Interviewer: The target is a response regulatory domain-containing protein from Gemmatimonadota, and the binder is an 84-residue minibinder.

Target: MSAPADRTVLVADDNPDQRALYVDILSHAGYSVIEARDGEEAIARARTERPALILMDVTMPGTSGWNAVRAVREQTETRDIPVIVITGLSGTRDRDASFAAGSDAYLSKPVSPRRLLEEVRRFLV

Starting design: PSLFRQLAKLDEETAERAFREIKDRFMPGWDKEDFLLFGRIAVETAPNRTIREFFYALFDEPLRDSPEAQAKLRAIAERARREQ

How does the design sit?

Designer: Its N-terminus hydrogen-bonds to target Asp24. Binder Leu3, Phe26, Phe38 and Ile41 cover a helical patch around target Leu21 and Ile25, while binder Trp30, Asp31 and Asp34 engage the target's stretch from Val111 to Arg114. All structures and binding effects here are computed, not measured.

Interviewer: How does Leu3Ala + Leu37Tyr compare? Binder Leu3 rests on target Ala20 and Leu21, and Leu37 on target Pro113 and Arg114.

Designer: It probably underperforms the start, and no reliable placement emerges. Alanine may give up nonpolar surface, while tyrosine may crowd its site.

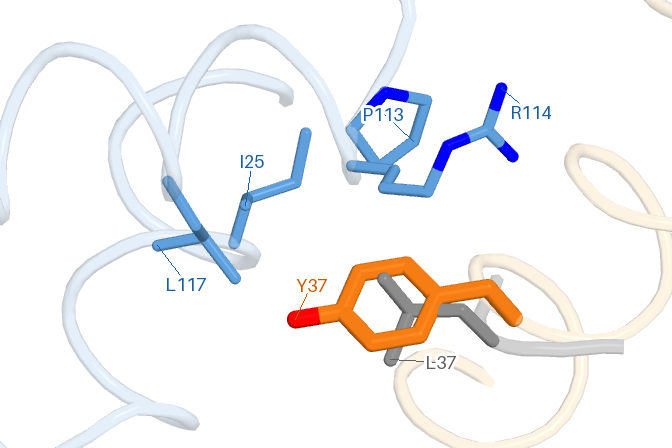
Leu37Tyr near target Pro113 and Arg114, with the old side chain gray, the new orange and target residues blue. Only one of the repeated predictions is pictured each time, with dashes for its possible hydrogen bonds; only those that persist from model to model count as bonds in the text.

Interviewer: Would Gln6Ile + Lys72Glu gain or lose affinity? Gln6 grazes target Ala20, and Lys72 has no steady contact.

Designer: It is predicted to gain, and becomes the current lead. Neither new residue holds the target. Binder Ile22 now meets target Leu21, while two hydrogen bonds involving backbone disappear, so the contacts don't clearly explain the gain.

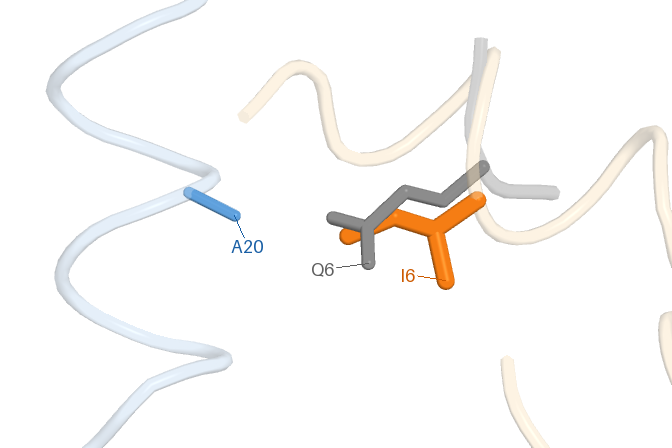
Gln6Ile beside target Ala20.

Interviewer: How would Phe26Tyr + Phe38Arg fare? Both rings touch target Leu21, with Phe26 also reaching Asn15, Asp17 and Gln18, and Phe38 reaching Ile25.

Designer: Likely far worse than the current lead, with no dependable pose. Burying arginine's charge against nonpolar residues is a plausible cause, though the added hydroxyl could contribute.

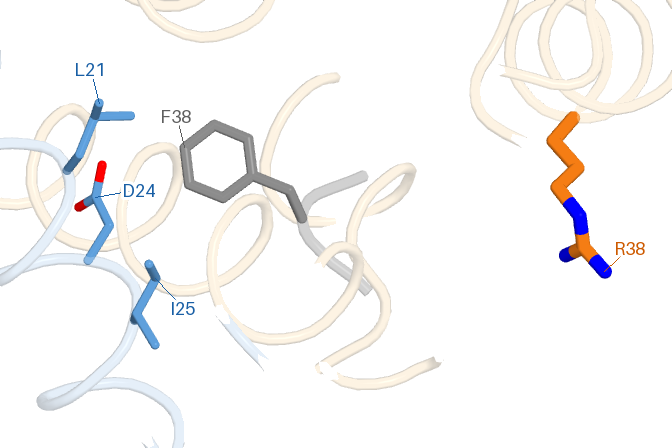
Phe38Arg over the earlier pose, with target Leu21, Asp24 and Ile25.

Interviewer: And Ser2Ile + Phe55Tyr? Ser2 hydrogen-bonds to target Asp24, while Phe55 has no stable contact.

Designer: It probably underperforms by a wide margin, and its position is uncertain. Isoleucine lacks serine's hydrogen-bonding hydroxyl, and tyrosine might disturb the binder's own packing.

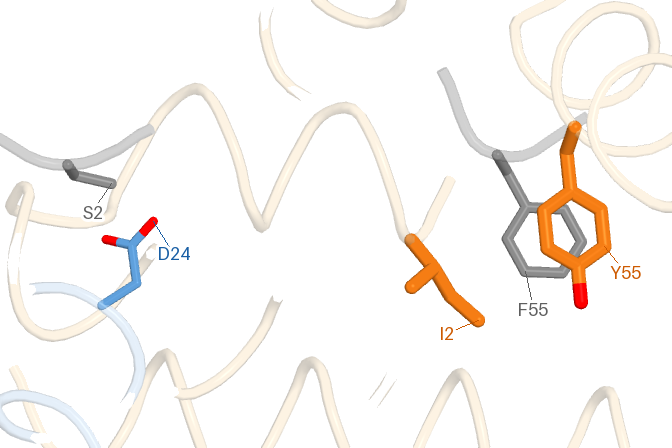
Ser2Ile + Phe55Tyr over the earlier pose, with target Asp24.

Interviewer: What about Pro1Tyr + Thr45Asp? Pro1 brushes target Ala20, Val23 and Glu35, and Thr45 has no regular partner there.

Designer: It likely loses a great deal of affinity, and no clear arrangement is found. Such light contacts explain little, though aspartate could weaken the binder's third helix.

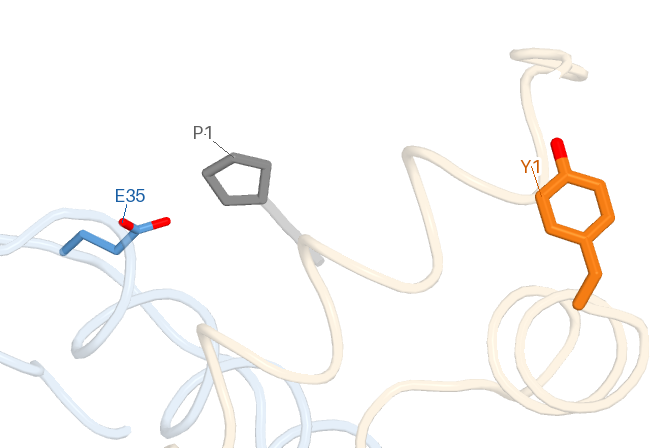
Pro1Tyr over the earlier pose, with target Glu35.

Interviewer: Suppose that same proline changes in Pro1Ser + Asp60Thr, where Asp60 has no lasting target contact?

Designer: Likely better, and it becomes the current lead. Ser1 hydrogen-bonds to target Glu35, and binder Phe4 regains a backbone bond to Asp24. A small donor may suit this acidic edge, although Thr60 could help indirectly.

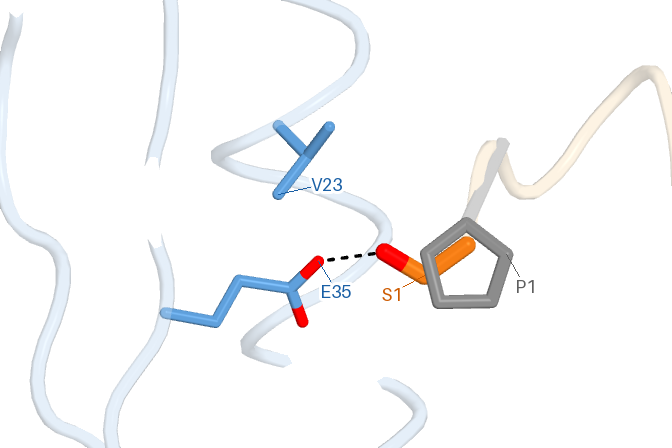
Pro1Ser near target Val23 and Glu35.

Interviewer: How does Leu3Phe + Arg25Leu compare? Leu3 touches target Ala20 and bonds to Asp24 through its backbone, while Arg25 now only skims Asn15.

Designer: It probably falls far short of the current lead. Phe3 keeps those contacts and adds target Leu21, while Leu25 makes no steady contact. The contacts don't account for so large a drop.

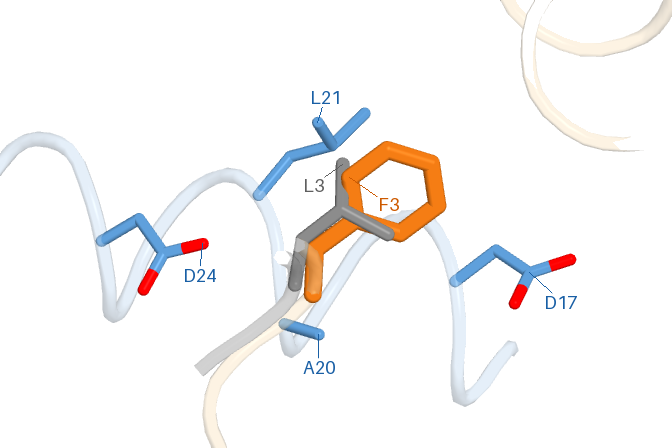
Leu3Phe among target Ala20, Leu21 and Asp24.

Interviewer: What happens with Asp34Phe + Ile41Lys? Asp34 hydrogen-bonds to target Ser112 and pairs with Arg114, while Ile41 lies against Asp24, Ile25 and His28.

Designer: A large affinity loss is expected, with no trustworthy pose. Phenylalanine cannot replace those polar bonds, and lysine brings charge to a partly nonpolar site. Either could be responsible.

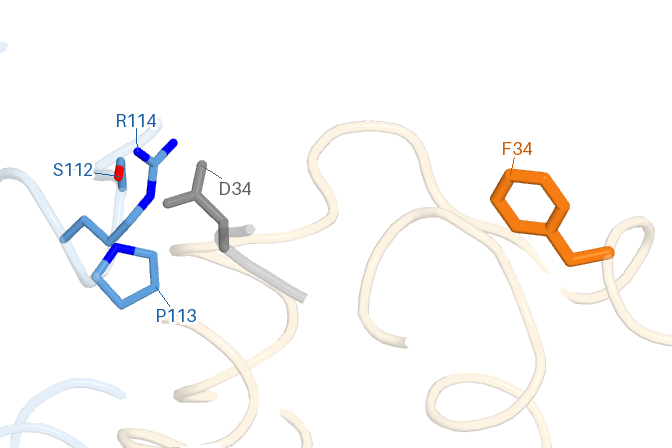
Asp34Phe over the earlier pose, with target Ser112, Pro113 and Arg114.

Interviewer: How would Ser1Phe + Phe26Asn do? Ser1 bonds to target Glu35, and Phe26 leans on Asp17 and Gln18.

Designer: Likely much worse, and the binder finds no definite seat. The pair removes both a hydroxyl and a broad packing surface, and their costs can't be separated.

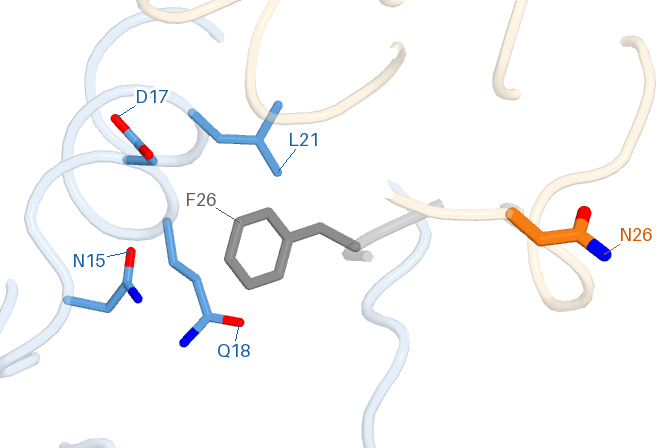
Phe26Asn over the earlier pose, with target Asp17, Gln18 and Leu21.

Interviewer: And Glu33Val + Arg40Tyr? Glu33 lies along target Arg114, and Arg40 along His28.

Designer: It probably underperforms badly, with its docking unresolved. Valine removes a negative charge near the target's arginine and is less favorable in helices, while tyrosine may fit poorly beside the histidine.

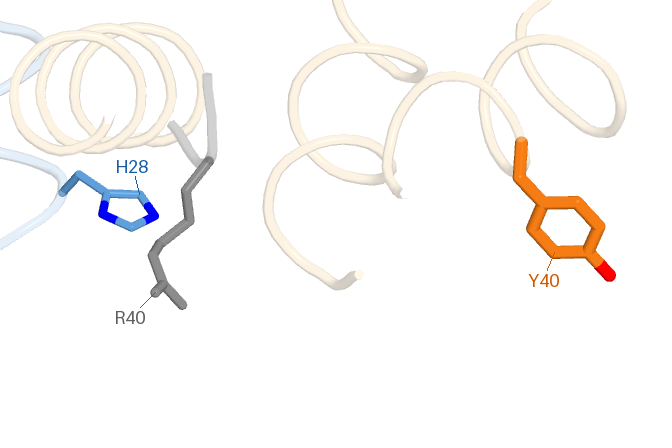
Arg40Tyr over the earlier pose, with target His28.

Interviewer: Does Ser1Arg + Arg25His shift affinity? The old residues bond to target Glu35 and graze Asn15, respectively.

Designer: Predicted affinity roughly holds, and the current lead stays. Arg1 only brushes target Ala20, Val23 and Glu35, and His25 has no steady contact. That suggests the Glu35 bond is dispensable.

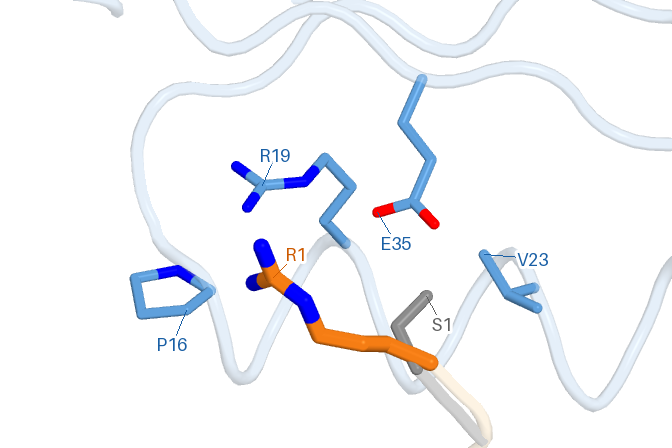
Ser1Arg near target Val23 and Glu35.

Interviewer: How would Ser2Arg + Phe4Lys fare? Both positions hydrogen-bond to target Asp24, Phe4 through its backbone.

Designer: Likely far worse, without a credible placement. Positive charges might seem suited to aspartate, but this site may depend on the close geometry of serine and backbone donors at the start of a helix.

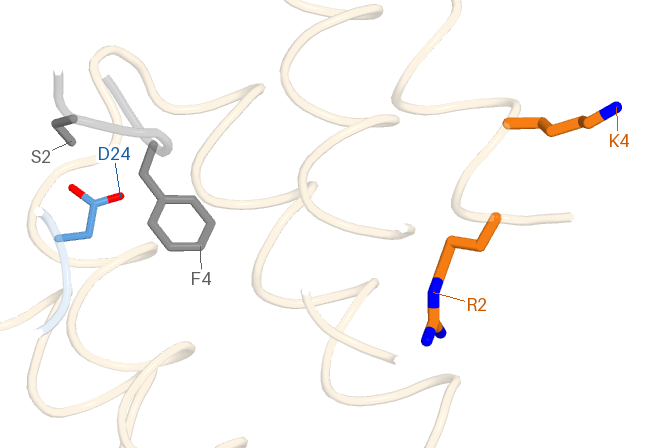
Ser2Arg + Phe4Lys over the earlier pose, with target Asp24.

Interviewer: What about Leu3Phe + Asn48Gly? Leu3 meets target Ala20 and Asp24, and Asn48 is a loop residue without steady contact.

Designer: It probably underperforms. Phe3 adds target Asp17 and Leu21, binder Phe4 reaches Leu21 and Phe26 reaches Tyr22, but Phe38 loses Ile25. The ring may shift the binder's seating. Both candidates carrying it are predicted to be worse, though neither isolates it.

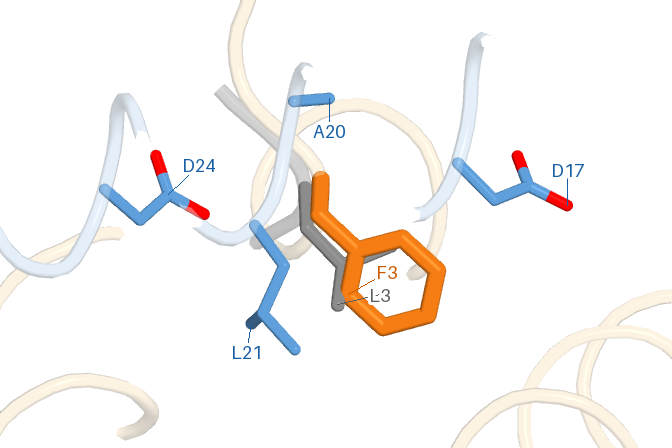
Leu3Phe among target Asp17, Ala20, Leu21 and Asp24.

Interviewer: Would Ile22Val + Glu44Asp gain or lose? Ile22 touches target Asp17, and Glu44 hydrogen-bonds to His28.

Designer: It likely loses affinity. Both contacts survive, and Asp44 also presses against the histidine, so they offer no explanation. Both replacements are shorter and less helix-friendly, which might matter.

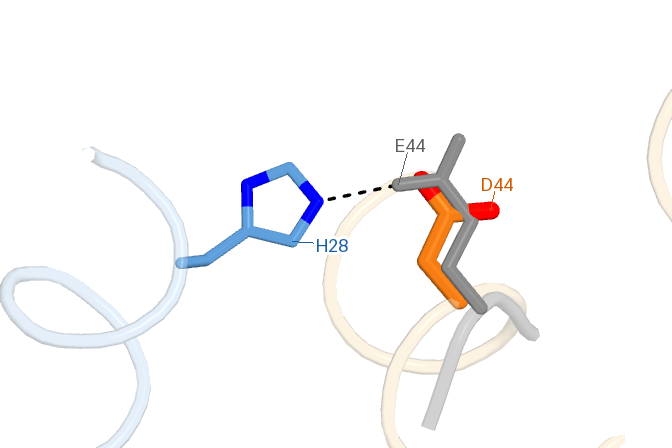
Glu44Asp beside target His28.

Interviewer: Consider Trp30Asp + Asp34Ile. Trp30 covers target Leu21 and Pro113 and bonds to Val111's backbone, while Asp34 holds Ser112 and Arg114.

Designer: Likely much worse, with no convincing binding mode. Tryptophan offers nonpolar surface and a hydrogen-bond donor, and aspartate supplies neither. Isoleucine, like phenylalanine earlier, cannot form position 34's salt bridge.

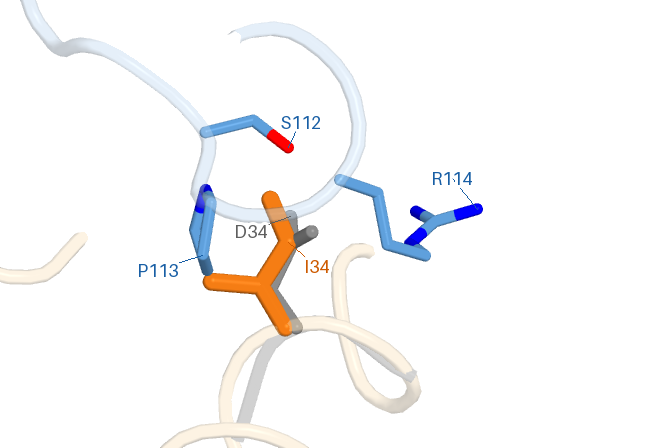
Asp34Ile over the earlier pose, with target Ser112, Pro113 and Arg114.

Interviewer: How does Glu33Tyr + Glu44Phe compare? Those glutamates meet target Arg114 and His28, respectively.

Designer: It probably trails by a long way, and the pose is in doubt. These target side chains may prefer acidic neighbors to aromatic ones, consistent with the earlier pair containing Glu33Val.

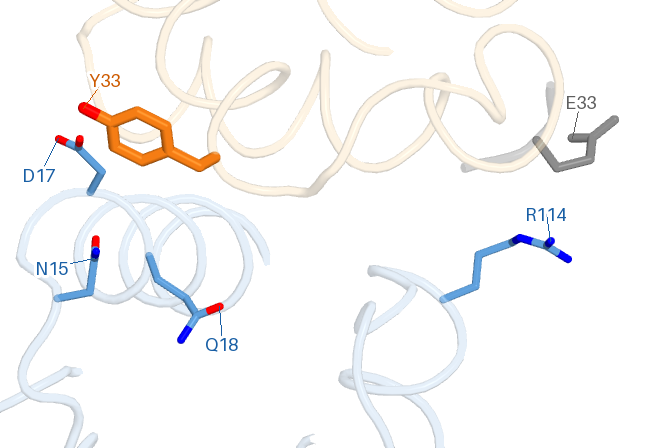
Glu33Tyr over the earlier pose, with target Asp17, Gln18 and Arg114.

Interviewer: And Phe4His + Ile41Thr? Phe4's backbone bonds to target Asp24, and Ile41 contacts Asp24, Ile25 and His28.

Designer: A steep affinity loss is predicted, with no settled orientation. Both mutations make hydrophobic positions more polar, as lysine did at each in earlier candidates, so weaker packing is a reasonable guess.

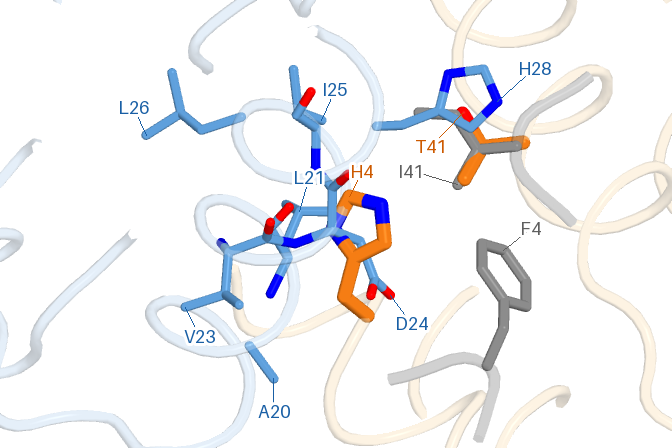
Phe4His + Ile41Thr over the earlier pose, with target Asp24, Ile25 and His28.

Interviewer: How would Phe4Leu + Asp11Pro fare? Phe4 has that backbone bond to target Asp24, and Asp11 sits in a loop with no steady contact.

Designer: Likely better, making it the current lead. Leu4 keeps the bond and also nestles against Asp24, while binder Leu3 gains a backbone-to-backbone bond with target Ala20. Leucine may fit more snugly while staying hydrophobic, or Pro11, which has no steady contact either, may stiffen the loop.

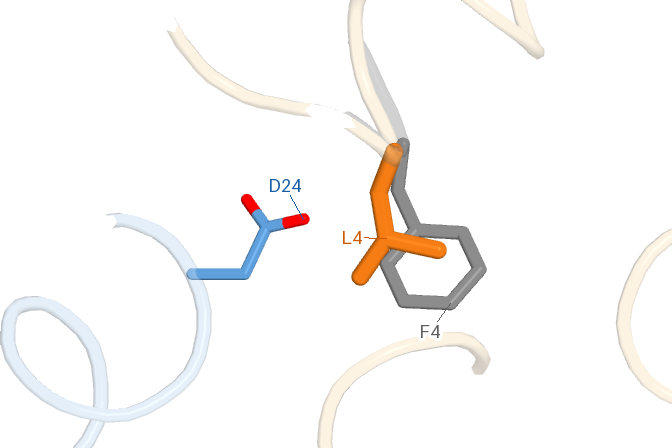
Phe4Leu beside target Asp24.

Interviewer: Which design comes out best overall?

Designer: The one carrying Pro1Ser + Phe4Leu + Gln6Ile + Asp11Pro + Asp60Thr + Lys72Glu. It is predicted to bind far better than the start, with a confidently modelled interface.

Final design: SSLLRILAKLPEETAERAFREIKDRFMPGWDKEDFLLFGRIAVETAPNRTIREFFYALFTEPLRDSPEAQAELRAIAERARREQ

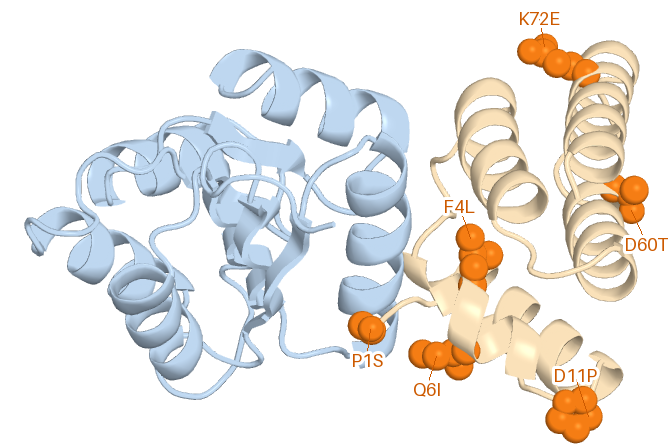
The whole final complex, with the target pale blue, the binder pale orange and side chains that differ from the start as orange spheres.

Interviewer: What does this target want from a binder?

Designer: The predictions favor surrounding target Asp24 with a small hydroxyl at binder position 2 and backbone donors at 3 and 4, both preferably leucine. They favor hydrophobic cover from binder Phe26, Trp30, Leu37, Phe38 and Ile41 across target Gln18, Leu21, Ile25 and Pro113, with the tryptophan also bonding to Val111's backbone. Acidic side chains are favored around that cover: binder Asp31, Glu33 and Asp34 at target Arg114, with Asp34 also holding Ser112, and Glu44 at target His28.

They disfavor charged or polar replacements in the hydrophobic patch, nonpolar or aromatic replacements for those acids, and extra bulk at positions 2 and 3. Because mutations came in pairs, each single-position preference remains an inference.